# An antibody Fv against a Bacillaceae TIGR03943 family putative permease subunit

The target, a TIGR03943 family putative permease subunit, possibly a single domain of it (residues unprefixed): KGKKEFVTKENINLKDDDVLKGMEKIDNYPGEFTGKKLSFKGFVFRDDSSKKEQYFLFRFGIIHCVADSGVYGMLVKKPEGVEWKNDDWIQIEGEISTEFYQPFHANIPVLEVTKWNKVEQPKEQYVFRGAD

The starting Fv (heavy chain H:, light chain L:, each numbered sequentially): VH: DVQLQESGPSLVKPSQTLSLTCSVTGDSIRSEPWSWIRKFPGNRLEYMGYVYYFGYKYYNPSLKSRISITRDTSKNQYYLDLNSVTTEDTATYYCANNGLAYWGQGTLVTVSA VL: DIVLTQSPATLSVTPGNSVSLSCRASQSISSHLHWYQQKSHESPRLLIKAASTRLSGIPSRFSGSGSGTDFTLSINSVETEDFGMYFCQQVNQRPLTFGGGTKLEIK

Backbone model:
């Protein structure tokens, strides 16, 4: 049940204690998650390195130790007419899909946003993966 | 011309951490994700993972409890740490860009008592 | 994980003849497949990306075709410099995986 909880759900709501684990599962097995609804919060990062502006929603995360810290999250298709700035904190909901993302030379999971709102930055910005 | 060069020890004892450095010249490691791949005896290739300059990472799930890929954009280098190695980690290790168009020359790492 | 099955494992050919190398995916990967050559004591070299797009500097005798699950690398009029290992790789989904390779050797 715990191991398969994300895969068997139609609606996945990731909280601080499972967001890294959830993102890993989605990233590793995107076909299993395509079409499911996903909700999580993170900060906006705008990647200008591609031909068009791309948005990610990330959490700061730690897997092994502080030296292996990084950002974890997903590419997000920003709704039209919406202005998101870097470091805005957003609670987001959408449908998971995949697309070929040229800067990574691979298919990656993408969130097709259906609902969002700005939230305050959490007191605890870093999340830990925790044990399986 | 983009060039990649692996460096690090060629021999590691079981249970220790394998640590490698990739030095990149001719392009910035900010331009795309940068990868580690290894080739086992018997010609089997395994994609290990990548790191992007702002900290976005991917690790092959077969390695996720043991692997760490980090970077230092000021040195234009990125790094592989593989913890708790066994003889089954003996392989030639390559660094490469994420599109795998540019590869280092590879470094053989042997895990042996 | 997507499994890529390359066949044959070894292909012996006389220089001047043409060959085809097969790569079959365990599920559809669209055209998100790359082909690599690796000669003895060298790093892999990307030949074909996205099933059919030859990289700059790769001789025109190399071509790729296929989509979905069945892919082919063709080498027209094999030259002595072409002998070595050939690998396919899928980039459709993670983990990115490679085929087991086809060894192209002199007959």
């Amino acid at each position: 049940k715990g191991k398969k909880e994300f895969v068997t759900k139609e609606n996945i709501n990731l909280k601080d204690d499972d967001v890294l684990k959830g993102m890993e599962k989605i990233d590793n097995y995107p076909g299993e998650f395509t079409g499911k609804k996903l909700s999580f919060k993170g900060f906006v990062f705008r990647d200008d390195s591609s031909k068009k502006e791309q948005y990610f929603l990330f959490r700061f995360g730690i897997i092994h130790c502080v030296a292996d810290s990084g950002v974890y999250g997903m590419l997000v298709k920003k709704p039209e007419g919406v202005e998101w700035k870097n470091d805005d904190w957003i609670q987001i909901e959408g449908e998971i899909s995949t697309e070929f993302y040229q800067p990574f030379h691979a298919n990656i999971p993408v969130l097709e946003v259906t609902k969002w709102n700005k939230v305050e930055q959490p007191k605890e910005q870093y999340v830990f993966r925790g044990a399986d | 011309d983009v060039q990649l060069q692996e460096s690090g020890p060629s021999l590691v004892k079981p249970s220790q951490t394998l640590s490698l450095t990739c030095s990149v010249t001719g392009d910035s490691i900010r331009s795309e994700p940068w990868s580690w791949i290894r080739k086992f005896p018997g010609n089997r290739l395994e994609y290990m993972g990548y790191v992007y300059y702002f900290g976005y990472k991917y690790y092959n799930p077969s390695l996720k409890s043991r692997i760490s890929i980090t970077r230092d954009t000021s040195k234009n280098q990125y790094y592989l740490d593989l913890n708790s190695v066994t003889t089954e980690d003996t392989a030639t290790y390559y660094c490469a860009n994420n599109g795998l168009a540019y590869w280092g020359q590879g470094t053989l790492v042997t895990v042996s008592a | 994980d997507i499994v890529l099955t390359q066949s044959p494992a070894t292909l012996s050919v006389t220089p001047g003849n043409s060959v085809s190398l097969s790569c079959r995916a365990s599920q559809s990967i669209s055209s998100h497949l790359h082909w690599y050559q690796q000669k003895s004591h060298e790093s892999p070299r990307l030949l074909i990306k996205a099933a059919s797009t030859r990289l700059s500097g790769i001789p025109s005798r190399f071509s790729g075709s296929g989509s979905g699950t069945d892919f082919t690398l063709s080498i027209n009029s094999v030259e002595t410099e072409d002998f070595g290992m050939y690998f396919c790789q899928q980039v459709n989904q993670r983990p990115l995986t490679f085929g087991g390779g086809t060894k192209l050797e002199i007959k």

All structures and binding effects described here come from computation, and none has been measured.

## The heavy-chain loops and CDR-L3

Round 1 tests H:N98→Y, which ranks lower than the starting design. In the parent, this CDR-H3 asparagine hydrogen-bonds to the backbone of target F104. The tyrosine variant cannot be placed with confidence, so its contacts are unknown. A large ring may simply not fit where a short polar side chain approaches the target's main chain.

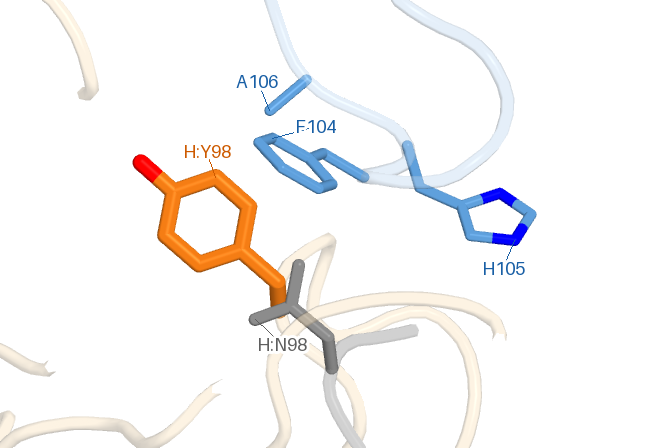
H:N98→Y beside F104, H105 and A106, with the old side chain in gray, the new one in orange and target residues in blue. Throughout, dashed lines are the polar contacts of just the one model drawn; the discussion ignores those that don't recur across predictions.

Round 2, H:F54→G, is disfavored by the calculation. The CDR-H2 phenylalanine rests against F45, F58 and V71, a hydrophobic patch on the target's strands, and no reliable pose emerges without it. Glycine probably leaves that patch uncovered and may also loosen the loop.

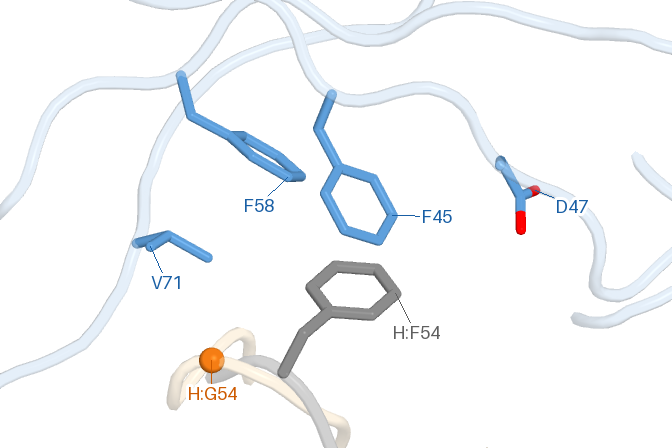
H:F54→G with target F45, D47, F58 and V71.

Round 3 combines H:K57→G + L:V91→A + L:N92→M and is predicted to be damaging. In the parent, H:K57 forms a salt bridge with D68 and hydrogen-bonds to the backbone of D68 and S69. In CDR-L3, L:N92 hydrogen-bonds to N107, while L:V91 only grazes the target. The variant's placement is uncertain. Losing the charge and the polar side chain could both matter, but the three mutations cannot be separated.

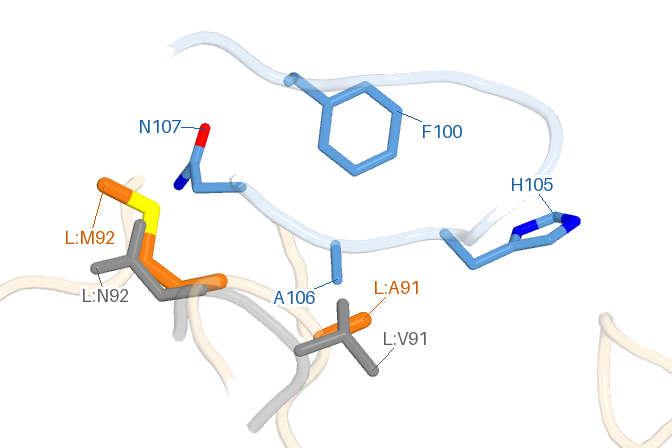
L:V91→A + L:N92→M near target F100, H105, A106 and N107.

In round 4, H:G55→L is computed to be unfavorable. The glycine makes a main-chain hydrogen bond with the backbone of V71, and the leucine variant gives no trustworthy pose. In this parent's arrangement, a bulky side chain may be hard to accommodate while the two backbones stay so close.

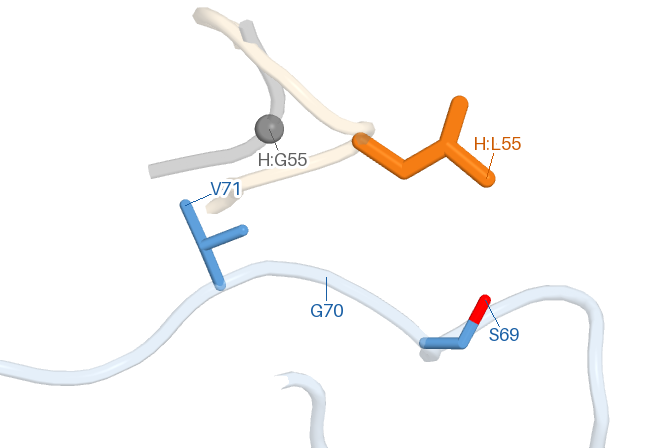
H:G55→L alongside target S69, G70 and V71.

Round 5 introduces H:Y56→F + L:N92→E + L:R94→K. The design ranks higher and becomes the parent. Without its hydroxyl, the ring at H:56 still packs against F58 and F104, though no longer V71. L:E92 keeps the hydrogen bonds to N107, and L:K94 keeps the salt bridge to D27 while its packing moves from D27 to N28. Each mutation preserves a useful property, whether aromatic bulk, hydrogen bonding or positive charge, but none can be given the credit alone.

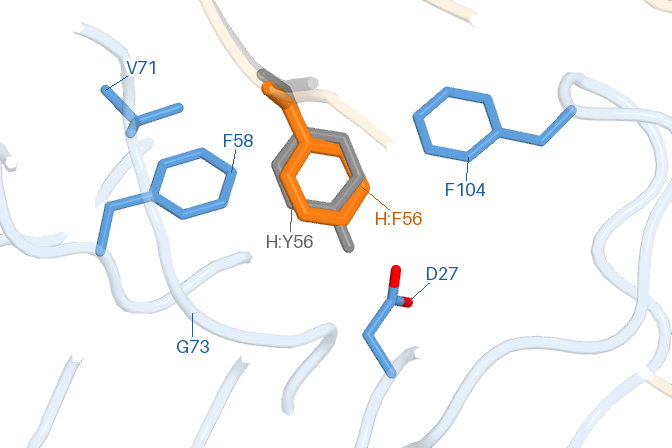
H:Y56→F among target D27, F58, V71 and F104.

## Single positions facing F104 and the hydrophobic strands

Round 6, H:N98→D, is predicted to be tolerated, with essentially no change in rank, and the parent keeps asparagine. The hydrogen bond to the F104 backbone disappears, and aspartate only brushes H105. That bond therefore seems dispensable. Since aspartate is about the size of asparagine, the tyrosine of round 1 more likely suffered from its bulk.

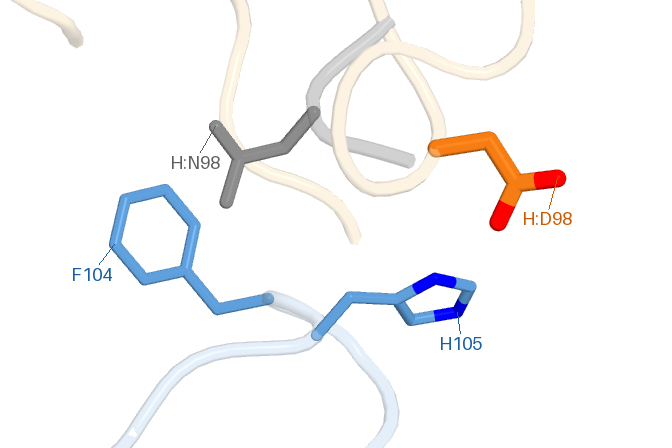
H:N98→D next to target F104 and H105.

With H:Y52→E, round 7 ranks far lower. In the parent, this CDR-H2 tyrosine packs against F104 and hydrogen-bonds to S49; with glutamate, the complex is not confidently modelled. The mutation removes an aromatic surface and brings a negative charge near D47, and either could explain the large penalty.

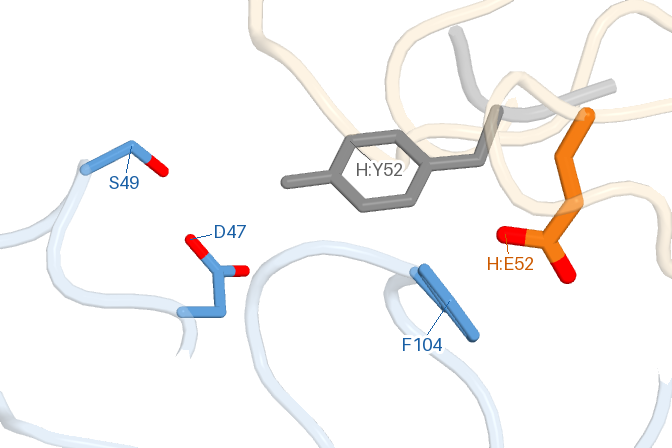
H:Y52→E with target D47, S49 and F104.

The calculation favors round 8, H:F54→I, and the mutation is carried forward. Isoleucine contacts the same F45, F58 and V71 that phenylalanine did. Read alongside the glycine of round 2, this suggests that the patch needs hydrophobic bulk but not an aromatic ring. The branched side chain may fit more snugly, although the unchanged partners do not reveal why it does better.

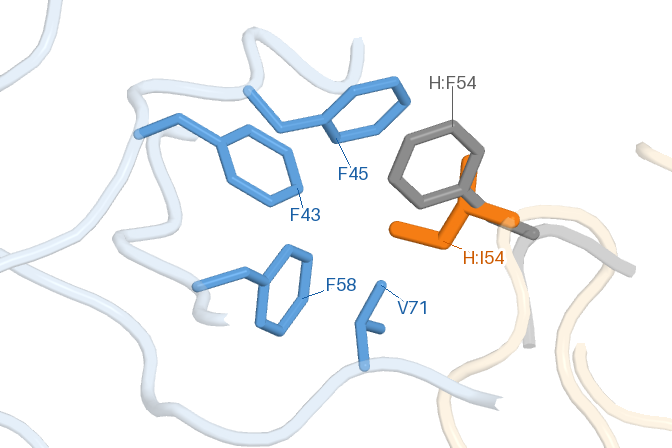
H:F54→I against target F43, F45, F58 and V71.

## CDR-H3 and its partner loops

Round 9, H:G99→N + L:V91→S + L:K94→H, is strongly disfavored. In the parent, H:G99 lies at the edge of contact with H105, and L:V91 lightly touches F100 and N107. L:K94 pairs with D27 and packs against N28. The variant has no dependable pose. Histidine is mostly uncharged at neutral pH and would be a poor partner for D27, but crowding at H:99 or the loss of the hydrophobic valine could also contribute.

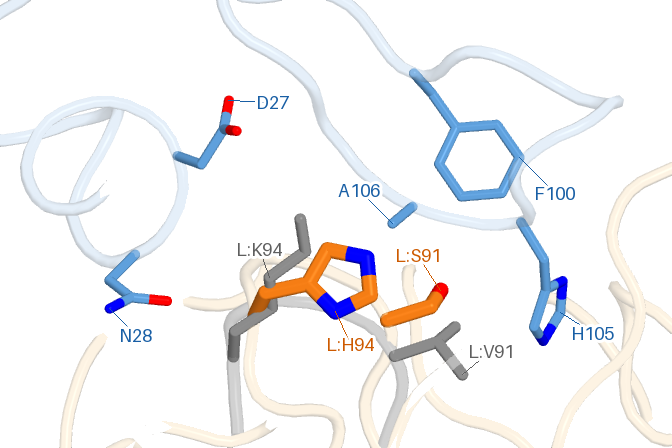
L:K94→H + L:V91→S with target D27, N28, F100, H105 and A106.

In round 10, H:L100→S is computed to be favorable, giving a new parent. Neither leucine nor serine at this CDR-H3 position makes a lasting contact with the target, so the contacts do not explain the gain. An indirect effect on the loop's shape is possible.

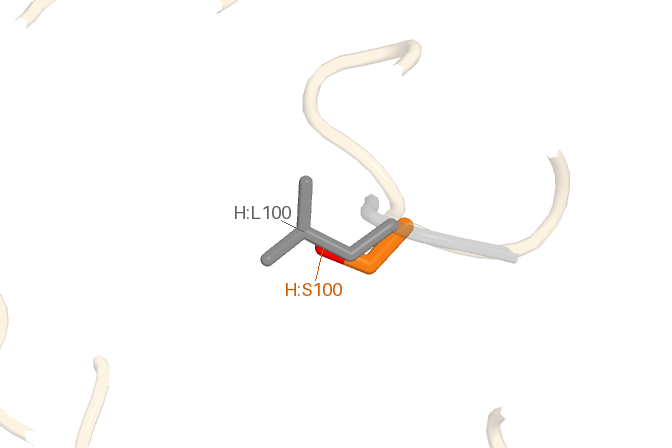
H:L100→S, with no target residue close enough to be drawn.

Round 11 tries H:E32→G + H:F56→V + H:G99→L and ranks well below the parent, by a large margin. H:E32, in CDR-H1, has only glancing contact with P103 and H105, as H:G99 does with H105. H:F56 is more engaged, packing in this parent against F58, V71 and F104. The model cannot settle on a placement for the variant. Valine may be too short to span those residues, though the other two mutations could equally disturb their loops.

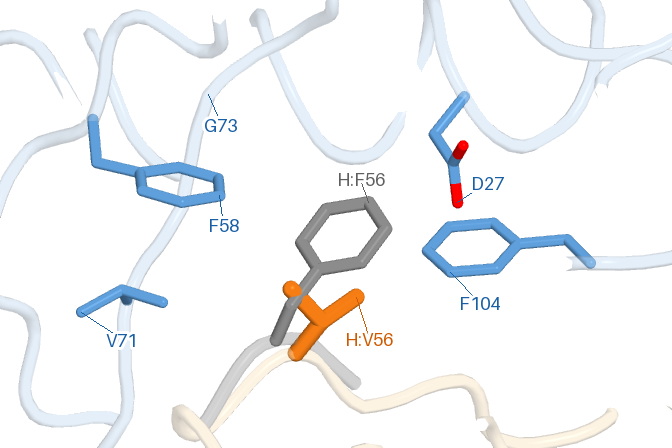
H:F56→V among target D27, F58, V71 and F104.

Round 12, H:N98→V + H:G99→K + L:K94→N, is predicted to be severely damaging, and its pose is unresolved. Valine cannot make the side-chain hydrogen bond from H:98 to the F104 backbone, lysine adds bulk and charge near H105, and asparagine cannot form the salt bridge with D27. Rounds 9, 11 and 12 all replace H:G99 and all fall sharply. This hints that the loop needs glycine there, but the position is never changed alone.

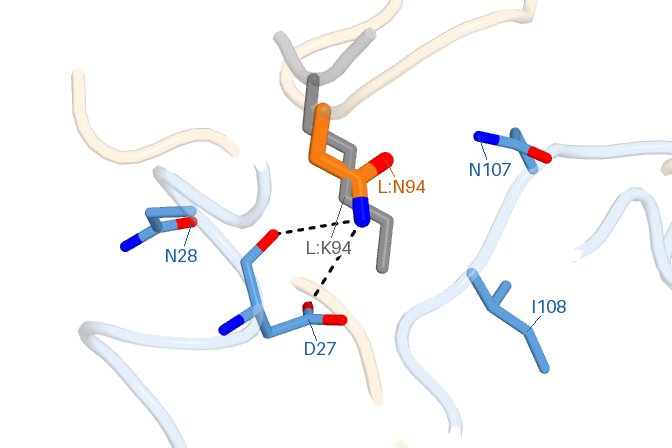
L:K94→N near target D27, N28, N107 and I108.

## CDR-H2 and CDR-L3 around F104

Round 13 pairs H:G55→L + L:L96→F. The combination is predicted to be advantageous and becomes the parent. L:L96 had no steady contact with the target, whereas the phenylalanine packs against F104 and A106. H:L55 gives up the glycine's backbone hydrogen bond with V71 and also packs against F104.

The pose shifts as well. H:Y50 now meets F104, and H:Y53 packs against F45 and hydrogen-bonds to D47. Meanwhile H:Y52 lets go of D47 and F104, and H:F56 leaves F58. The same leucine was disfavored alone in round 4, on an earlier parent, so its effect seems to depend on context. The shifted pose may give it room that it previously lacked.

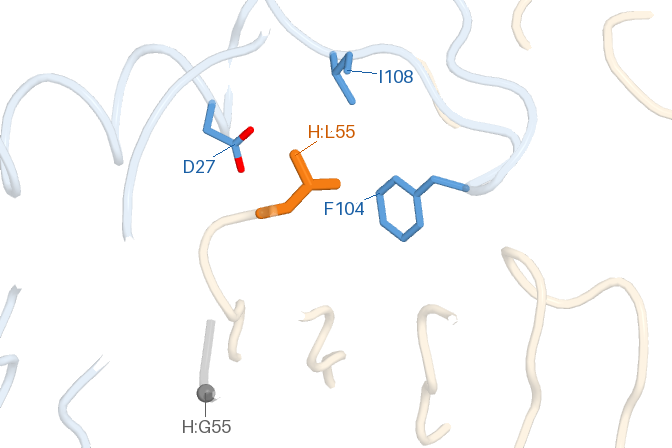
H:G55→L with target D27, F104 and I108, the old binder laid onto the new pose.

Round 14, H:L55→S, ranks about level with the parent, which keeps leucine. Serine trades the packing against F104 for the backbone hydrogen bond with V71. H:Y52 returns to F104, and H:F56 returns to F58 and V71 while leaving E24. H:I54 loses contact with target F56 and Y101. The loop appears to have two comparably good arrangements. Because leucine is not required, L:F96 is the likelier source of the gain in round 13, though it is never tested alone.

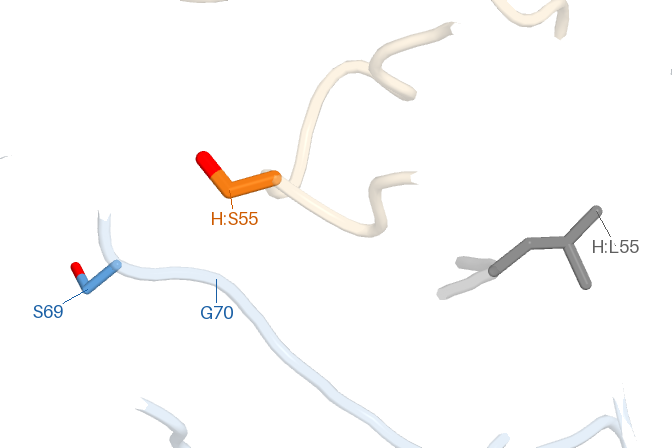
H:L55→S beside target S69 and G70, the old binder laid onto the new pose.

## The whole interface

The best design is that of round 13, which ranks far higher than the start and has a confidently predicted interface. It carries H:F54→I + H:G55→L + H:Y56→F + H:L100→S + L:N92→E + L:R94→K + L:L96→F.

Its sequence is: VH: DVQLQESGPSLVKPSQTLSLTCSVTGDSIRSEPWSWIRKFPGNRLEYMGYVYYILFKYYNPSLKSRISITRDTSKNQYYLDLNSVTTEDTATYYCANNGSAYWGQGTLVTVSA VL: DIVLTQSPATLSVTPGNSVSLSCRASQSISSHLHWYQQKSHESPRLLIKAASTRLSGIPSRFSGSGSGTDFTLSINSVETEDFGMYFCQQVEQKPFTFGGGTKLEIK

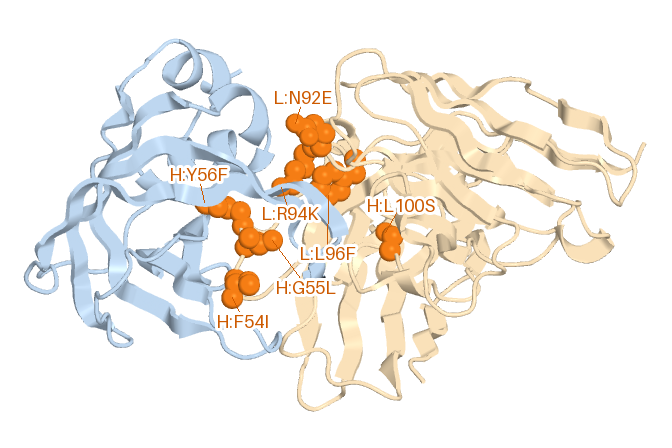
The final complex, with the target in pale blue, the binder in pale orange and side chains that differ from the start as orange spheres.

The predictions favor a binder that surrounds target F104 with nonpolar side chains, here H:P33, H:Y50, H:L55 and L:F96. They also favor hydrophobic bulk at H:54 over F45 and F58, where isoleucine does best of the residues tried. The best design keeps aromatic rings at H:52, against Y101, and at H:56, against a surface that includes M23, I63 and Y72.

Polar contacts complete the modelled interface. A positive side chain at L:94 pairs with D27, a hydrogen-bonding residue at L:92 meets N107, and H:Y53 reaches D47 and S49. H:98 suits a small polar residue. Serine is preferred to leucine at H:100, and H:55 accepts either in the final background.

The calculation argues against glycine at H:54, glutamate at H:52 and tyrosine at H:98, and against leucine at H:55 as a lone change to the starting design. Replacing H:G99, shrinking H:F56 or L:V91, and removing the charge at L:94 also look risky, although that evidence comes only from combined mutations.